Q: The target is a peptidylprolyl isomerase from Chlorophyta: MAPAPLVDITLLVAGNGKYYPKDGETVAVHYIMRRQDGTIIDNSYERAKPFTFGVSLGDVLPGWNEVVKQMSVGDKAECVLPPNLMYSAKGLPGLIEPNMNIHLEVELVSIQTSADTDQGNDKRRRNR

The starting binder is a nanobody: EVQLVESGGGLVQAGGSLRLSCVASGIKNLKLWMAWYRQPPGNERDWVATILLESKVYADSVKGRFTVSRDNAKNTLYLQMNSLEPEDTATYYCWDIRYEIWGQGTLVTVSS

Computed backbone of the complex, before any changes:
């Protein structure tokens, strides 16, 4: 029995519904991160380059992993990430106050593997 | 063991530039959510700059003069300090939110 997800997402745009990131895979995302009042903290679309990270490899705060693992390639979703999955009681000086929920809009652009040869970004998912 | 090591401090004339480095060791393939602080002689630590993913924010006193950046392949955070003033004299520290650790600090002295 799979555990319930720690974060609920709301799907804004449906992707392929087929290829979902697994632990250890590298994903590329576009995102808009906002404070609770709606002000933008960071927006990857302004840079025209996706943000890449390894899923569950300690590359990012836990909330990111919880969200992308529920998304297929091409999905765009929004969610509210609680402080215990993000910046906690500590916050991030100058940007994020203590105990702030983070509002995230995220697009899963691609899933990449470390294997190069002839494989598409999604081949590892089929193997479990 | 997770460690942060600052370097690049030294004596510089007012108007000069320095680039500080903060190397994170003991952690593999880690992307850093980090901040720079400084402690002027006889004073408390003051926040200087924060980097979150690609966003950067600066204390008003250094805005326009200091730039934070990082090299993820080297697990290194940089602080480029331009147009230095005597008031920038301090021991500079990096700090990592995920591990709540400080480096040993690197002394910057700006002479008039």
């Amino acid at each position: 029995m799979a555990p319930a997800p720690l974060v609920d997402i709301t799907l804004l745009v449906a992707g392929n519904g087929k290829y979902y990131p697994k632990d250890g895979e590298t994903v590329a995302v576009h995102y808009i991160m906002r404070r609770q009042d709606g002000t933008i903290i960071d927006n990857s679309y302004e840079r025209a380059k996706p943000f890449t990270f390894g899923v569950s490899l300690g590359d990012v705060l836990p909330g990111w992993n919880e969200v992308v693992k529920q998304m297929s390639v091409g999905d765009k979703a929004e969610c509210v990430l609680p402080p215990n999955l993000m910046y906690s009681a500590k916050g991030l000086p100058g940007l994020i106050e203590p105990n702030m929920n983070i509002h995230l809009e995220v697009e899963l652009v691609s899933i990449q593997t470390s294997a190069d040869t002839d494989q598409g970004n999604d081949k590892r998912r089929r193997n479990r | 063991e997770v460690q942060l090591v600052e370097s690049g401090g030294g004596l510089v004339q007012a108007g000069g530039s320095l680039r500080l480095s903060c190397v994170a060791s003991g952690i593999k393939n880690l992307k850093l959510w980090m901040a720079w602080y400084r402690q002027p002689p006889g004073n408390e630590r003051d926040w200087v700059a924060t980097i979150l993913l690609e966003s950067k924010v600066y204390a008003d006193s250094v805005k326009g003069r200091f730039t934070v950046s990082r090299d993820n392949a080297k697990n290194t955070l940089y602080l480029q300090m331009n147009s230095l003033e005597p008031e920038d004299t301090a021991t500079y520290y990096c700090w990592d939110i995920r591990y709540e650790i400080w480096g040993q600090g690197t002394l910057v002295t700006v002479s008039s």

How does it sit on the target?

A: The structures and binding effects discussed here are computed predictions, not measurements. Numbering runs sequentially along each chain, without an antibody scheme.

In the binder's CDR2, L52 lies against target Y87, L92 and L95, while L53 meets target Y31, F51 and W64. Binder W47, T50 and V57 line the target loop from L92 to L95. W33 in CDR1 touches target D59, V60 and Y87, and CDR3 reaches target L61 and K90.

Q: Does S to N at position 55 leave the binder's affinity intact?

A: Yes, predicted affinity is about the same. Binder S55 hydrogen-bonds to target D42 and the backbone of I41. Asparagine keeps only the I41 bond, suggesting that this D42 contact is dispensable. The starting design remains the running best.

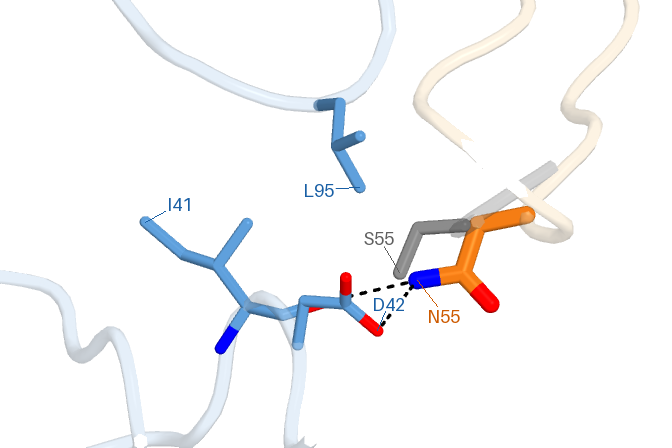
S to N at position 55, with the old side chain gray, the new one orange, and target I41, D42 and L95 blue. Only one of the repeated predictions is pictured each time, with dashes for its possible hydrogen bonds; the description keeps to bonds found in a majority of the models.

Q: Take K to L at position 31, W to V at 33, T to M at 50 and I to L at 97. Does this candidate bind less or more avidly than the running best?

A: Less avidly, by prediction, so it is dropped. Binder position 31 loses its hydrogen bond to the target T52 backbone. The small V33 touches target L92 instead of D59, V60 and Y87, and binder M50 reaches target L95 but lacks threonine's bond to the P93 backbone. Binder L97 trades target K90 for Y87 and L92. The lost bonds may matter, but no single mutation can be blamed.

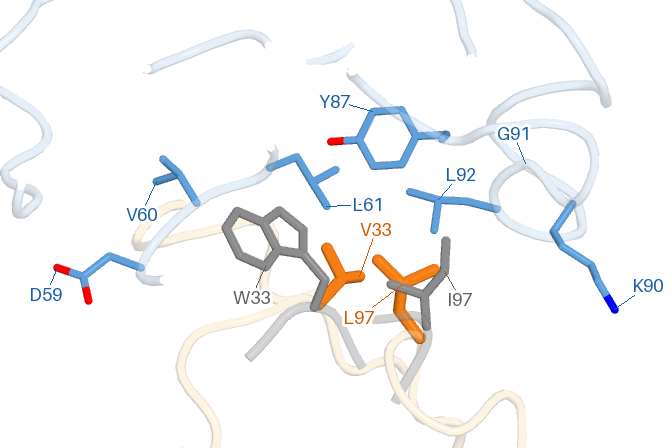
W to V at position 33 and I to L at 97, near target V60, Y87, K90 and L92.

Q: Evaluate N to D at position 29 with L to P at 52.

A: This candidate probably underperforms the running best and is set aside. It has no reliable modelled placement, so contacts cannot explain the result. Originally, binder N29 grazes target D59 and binder L52 sits in a hydrophobic patch. Proline might distort CDR2, but that is conjecture.

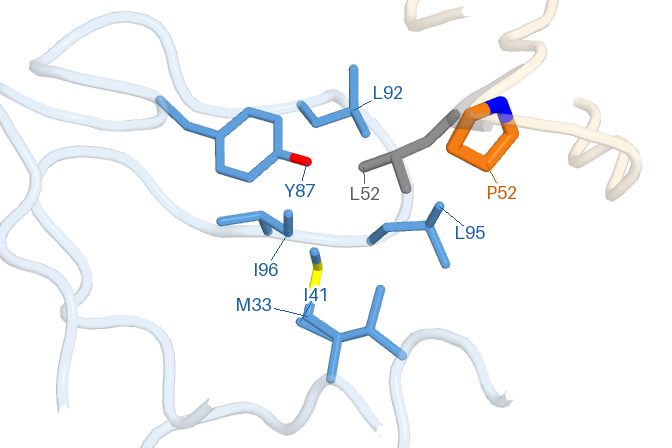
L to P at position 52, with target Y87, L92 and L95.

Q: Would K to R at position 28 bind better or worse than the running best?

A: Better, in the prediction, and it is carried forward. The lysine has no lasting contact, whereas arginine rests against target L57 and forms a salt bridge with D59. Its broad, charged tip plausibly suits this acidic spot on the loop.

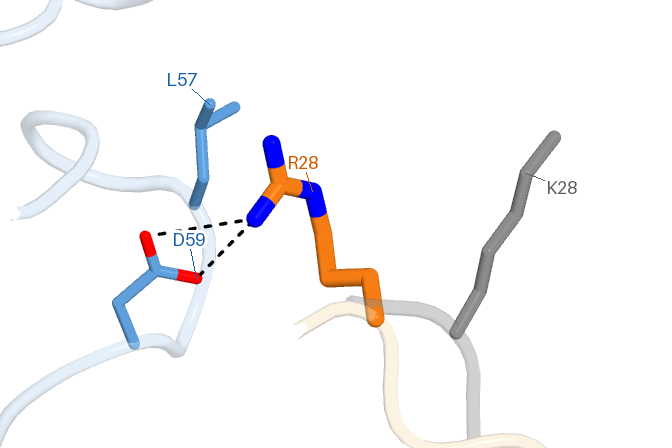
K to R at position 28, beside target L57 and D59.

Q: Is L to Y at position 53, with I to L at 97, bad news for binding?

A: No, the predicted effect is neutral, and neither is kept. Binder Y53 leaves target Y31, D42 and F51 for R47, while binder L97 retains target Y87 and adds K90. Gains and losses may cancel.

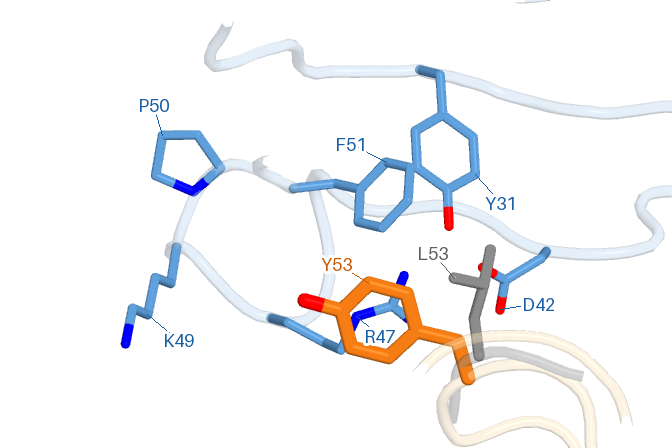
L to Y at position 53, among target Y31, D42, R47 and F51.

Q: Does S to A at position 55 leave affinity intact?

A: Yes, computed affinity holds, and the running best stays. Alanine touches target D42 but cannot make serine's hydrogen bonds to it or to I41. The hydroxyl apparently contributes little.

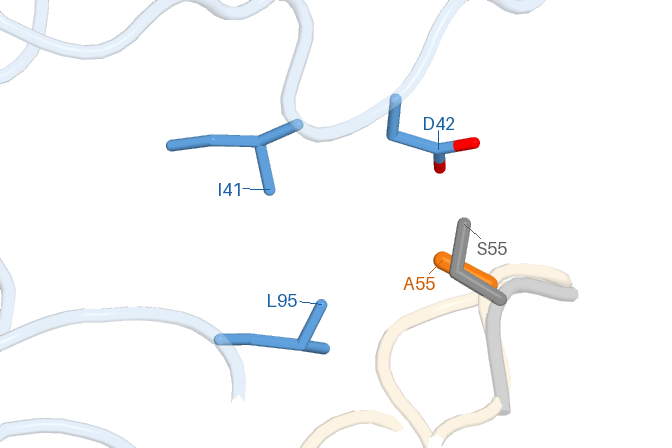
S to A at position 55, beside target I41 and D42.

Q: With K to G at position 31, L to Y at 32, L to I at 53 and R to A at 98, is binding less or more avid?

A: More avid, as modelled, and all four join the running best. Binder position 31 has no stable contact before or after. Binder Y32 stays on target F51, and binder I53 keeps target Y31 and F51 while leaving D42. Binder A98 gives up a hydrogen bond to the target D59 backbone. Elsewhere, binder W33 gains target L92, and binder Y37 gains target P93. A better fit around the target's aromatic rings is possible, but no mutation is isolated.

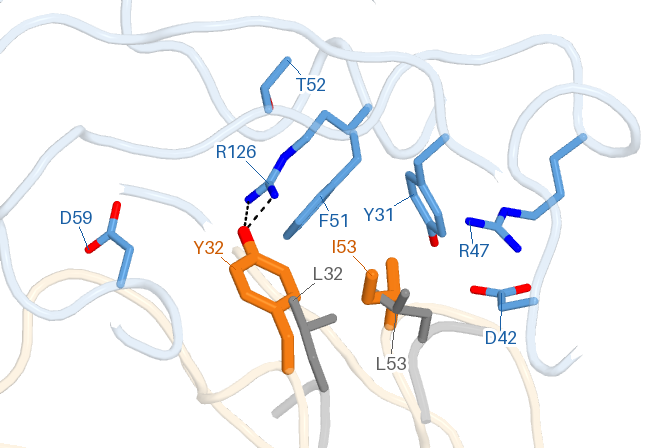
L to I at position 53 and L to Y at 32, near target Y31 and F51.

Q: Evaluate W to Y at position 33, T to N at 50, L to V at 52 and V to I at 57.

A: The candidate is expected to underperform the running best and is discarded. The binder shifts on the target. Its Y33 hydrogen-bonds to target W64 instead of Y87 and loses L92. Its shorter V52 keeps target L92 but loses D42 and L95, while positions 50 and 57 keep their partners. Looser packing may be the cost, though the cause could be shared.

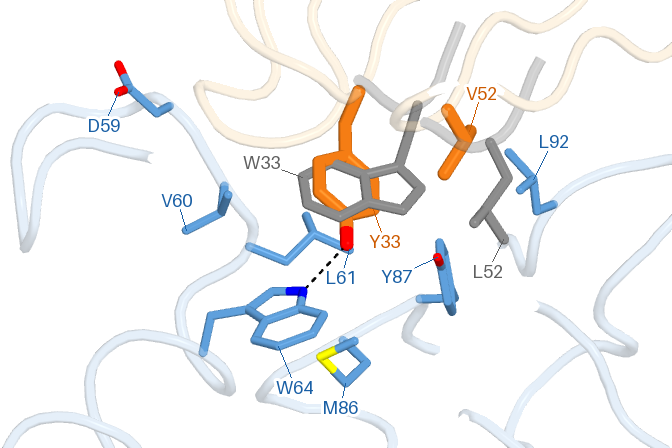
W to Y at position 33 and L to V at 52, near target W64, Y87 and L92.

Q: Would L to I at position 30 with V to A at 57 bind better or worse?

A: Better, by prediction, and both are kept. Binder position 30 has no steady partner either way, and A57 touches target G94 and L95 as valine does. However, binder L52 gains target M33 and I96, and binder S55 regains its bond to target I41. Perhaps the smaller alanine lets CDR2 settle closer, although position 30 could contribute indirectly.

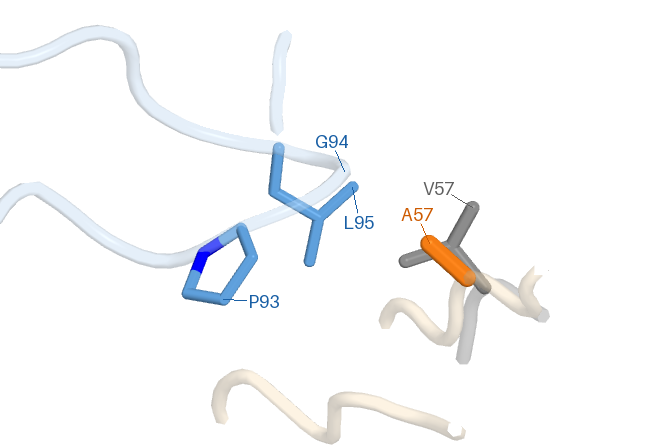
V to A at position 57, against target P93, G94 and L95.

Q: Is L to Y at position 52, with E to G at 54, bad news for binding?

A: Yes, predicted binding suffers badly, and neither is adopted. Binder L52 nestles among target M33, D42, Y87, L92, L95 and I96. Tyrosine hydrogen-bonds to Y87 but loses L95 and I96. Binder G54 exchanges contact with target R47 for a backbone hydrogen bond to D42. The new bonds apparently fail to compensate for the lost packing.

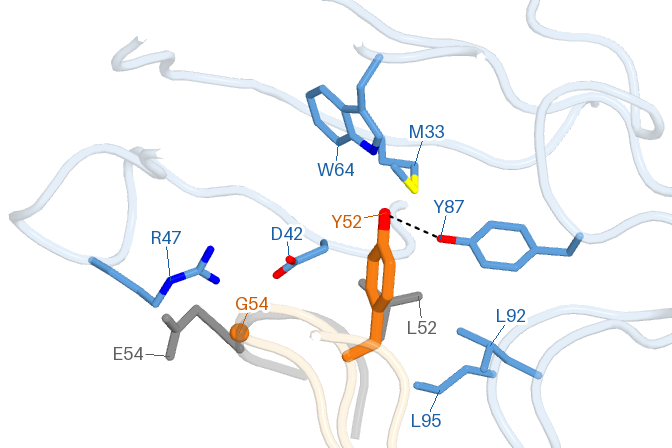
L to Y at position 52 and E to G at 54, near target M33, D42, R47 and Y87.

Q: Does E to G at position 54 with K to T at 56 leave affinity intact?

A: Yes, modelled affinity is intact, and the running best is unchanged. Binder G54 again swaps target R47 for D42, and position 56 only brushes target L95 with either side chain. That points to the tyrosine as the previous candidate's problem.

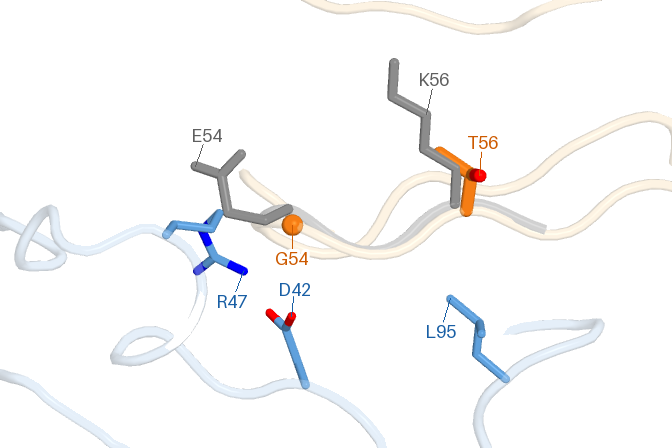
E to G at position 54 and K to T at 56, near target D42, R47 and L95.

Q: Does L to Y at position 52 with S to A at 55 bind less or more avidly?

A: Far less avidly, in the prediction, so it is dropped. Binder Y52 again misses target L95 and I96, binder A55 loses serine's hydrogen bonds, and binder E100 loses its salt bridge to target K90. Since the alanine alone is neutral in an earlier design, the likely cause is a rigid ring fitting poorly in leucine's place.

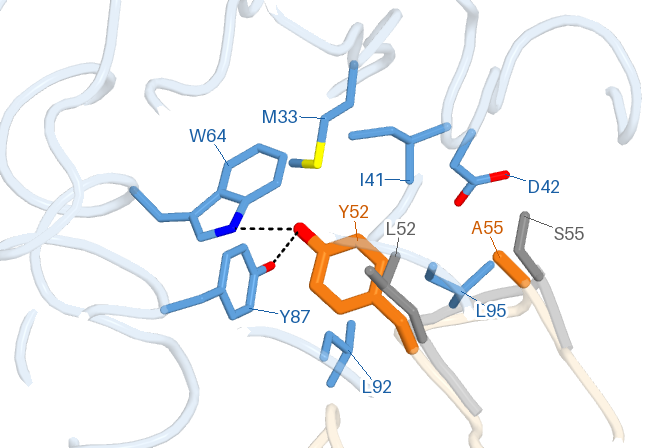
L to Y at position 52 and S to A at 55, near target I41, D42, Y87 and L95.

Q: Evaluate W to N at position 33 with I to Y at 97.

A: The pair is predicted to outperform the running best and is carried forward. Binder N33 gives up target V60, L61 and W64, but keeps the hydrogen bond to Y87 and touches L92. Where binder I97 meets only target Y87, tyrosine also lies against L61, K90 and L92, and hydrogen-bonds to S88 and the backbones of M86 and Y87. Shrinking one side chain may make room for the other, so the credit belongs to the pair.

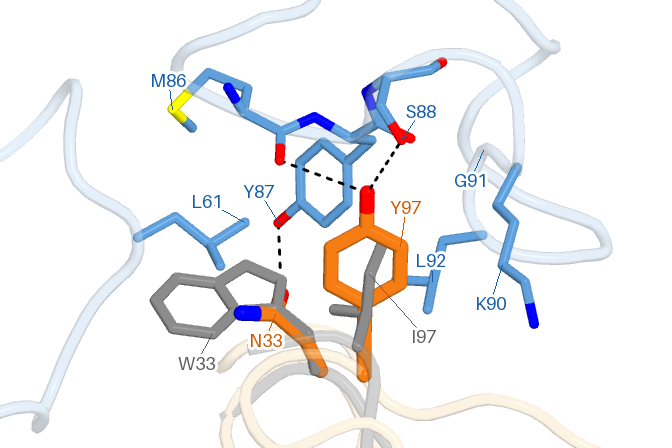
I to Y at position 97 and W to N at 33, near target M86, Y87, S88 and L92.

Q: Would A to F at position 57 bind better or worse?

A: Worse, as computed, so alanine stays. Phenylalanine keeps target L95 but loses G94. Binder W47 also loses G94, and binder T50 loses its bond to the target P93 backbone. Despite new CDR1 contacts, the bulky ring seems to pry the binder from this loop.

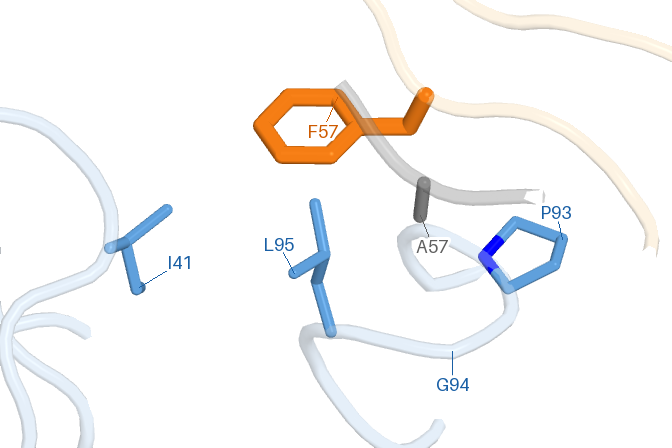
A to F at position 57, beside target P93, G94 and L95.

Q: Is N to P at position 33, with L to Y at 52, bad news?

A: Yes, predicted binding falls sharply, and the running best stands. Proline cannot donate asparagine's hydrogen bond to target Y87. Binder Y52 bonds to target W64 and Y87 but loses D42, L95 and I96. This resembles the other candidates with that tyrosine, leaving proline's share uncertain.

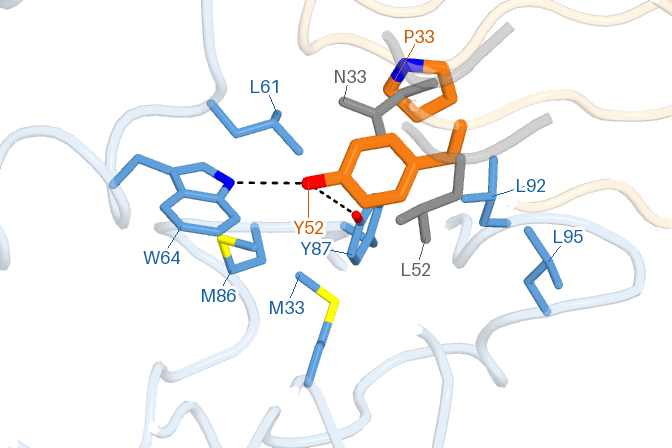
L to Y at position 52 and N to P at 33, near target W64, Y87 and L92.

Q: Is affinity intact after L to Y at position 52, S to A at 55, K to T at 56 and Y to R at 99?

A: No, expected affinity drops steeply, and none is kept. Binder Y52 loses target Y87, L95 and I96. Binder A55 sheds serine's bonds, and T56 still just grazes the target. Binder R99 replaces a bond to the target G58 backbone with a salt bridge to D59. Tyrosine at 52 is again the main suspect.

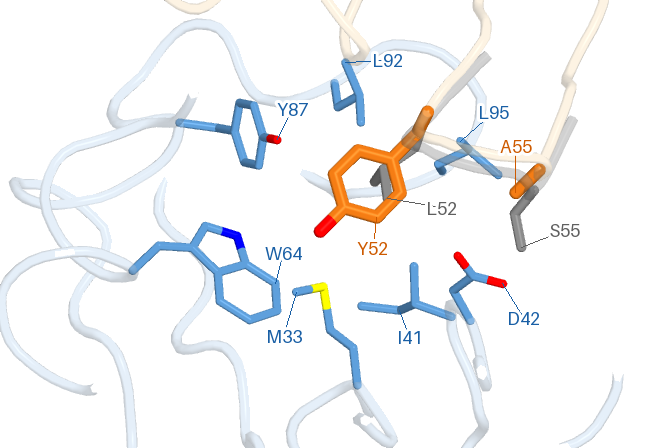
L to Y at position 52 and S to A at 55, near target M33, D42 and L92.

Q: With T to M at position 50 and Y to I at 97, is binding less or more avid?

A: Much less avid, by prediction, so both are rejected. Binder I97 retains target K90 and L92 but loses L61, Y87 and all of tyrosine's hydrogen bonds. Binder M50 adds target L95 but forfeits the P93 backbone bond. Both mutations remove a hydroxyl, suggesting that nonpolar contact alone is insufficient here, though their effects cannot be separated.

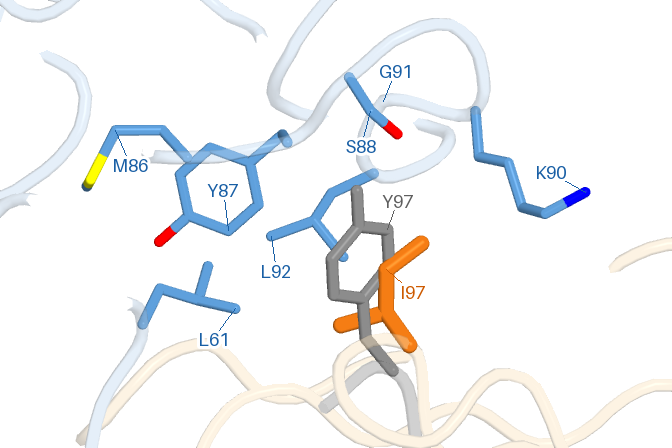
Y to I at position 97, near target M86, Y87, S88 and K90.

Q: Which design is best overall?

A: The candidate that introduces N33 and Y97, which is predicted to bind far better than the start, with a confidently modelled interface. It also carries R28, I30, G31, Y32, I53, A57 and A98.

Its sequence is: EVQLVESGGGLVQAGGSLRLSCVASGIRNIGYNMAWYRQPPGNERDWVATILIESKAYADSVKGRFTVSRDNAKNTLYLQMNSLEPEDTATYYCWDYAYEIWGQGTLVTVSS

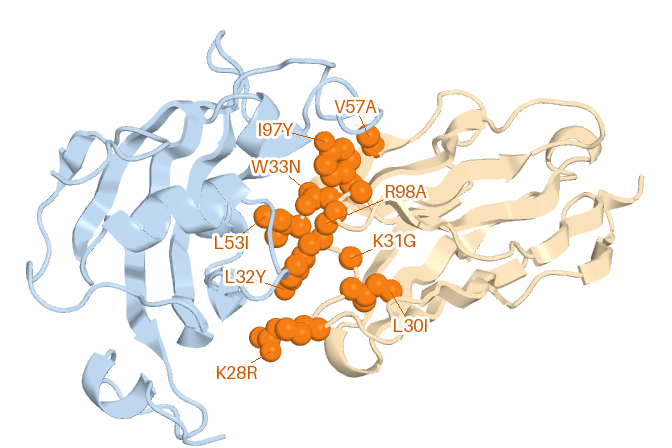
The final complex, with the target pale blue, the binder pale orange, and side chains that differ from the start as orange spheres.

Q: What does this target want from a binder?

A: The predictions favor close hydrophobic packing around target Y87, L92 and L95, supported by hydrogen bonds. Leucine suits binder position 52. Tyrosine at 97, paired with asparagine at 33, supplies both a ring and polar bonds around target Y87. Threonine at 50 and a small residue at 57 fit the target's P93 to L95 loop. At the edges, arginine at 28 pairs with target D59, and binder Y32 and I53 cover target F51.

Binder positions 54 to 56 appear tolerant of the mutations tried. The predictions disfavor a bulky ring at 57, combinations that remove the hydrogen bonds at 50 and 97, and above all replacing L52: every candidate that does so fares worse, and those with tyrosine far worse, although each also carries other mutations.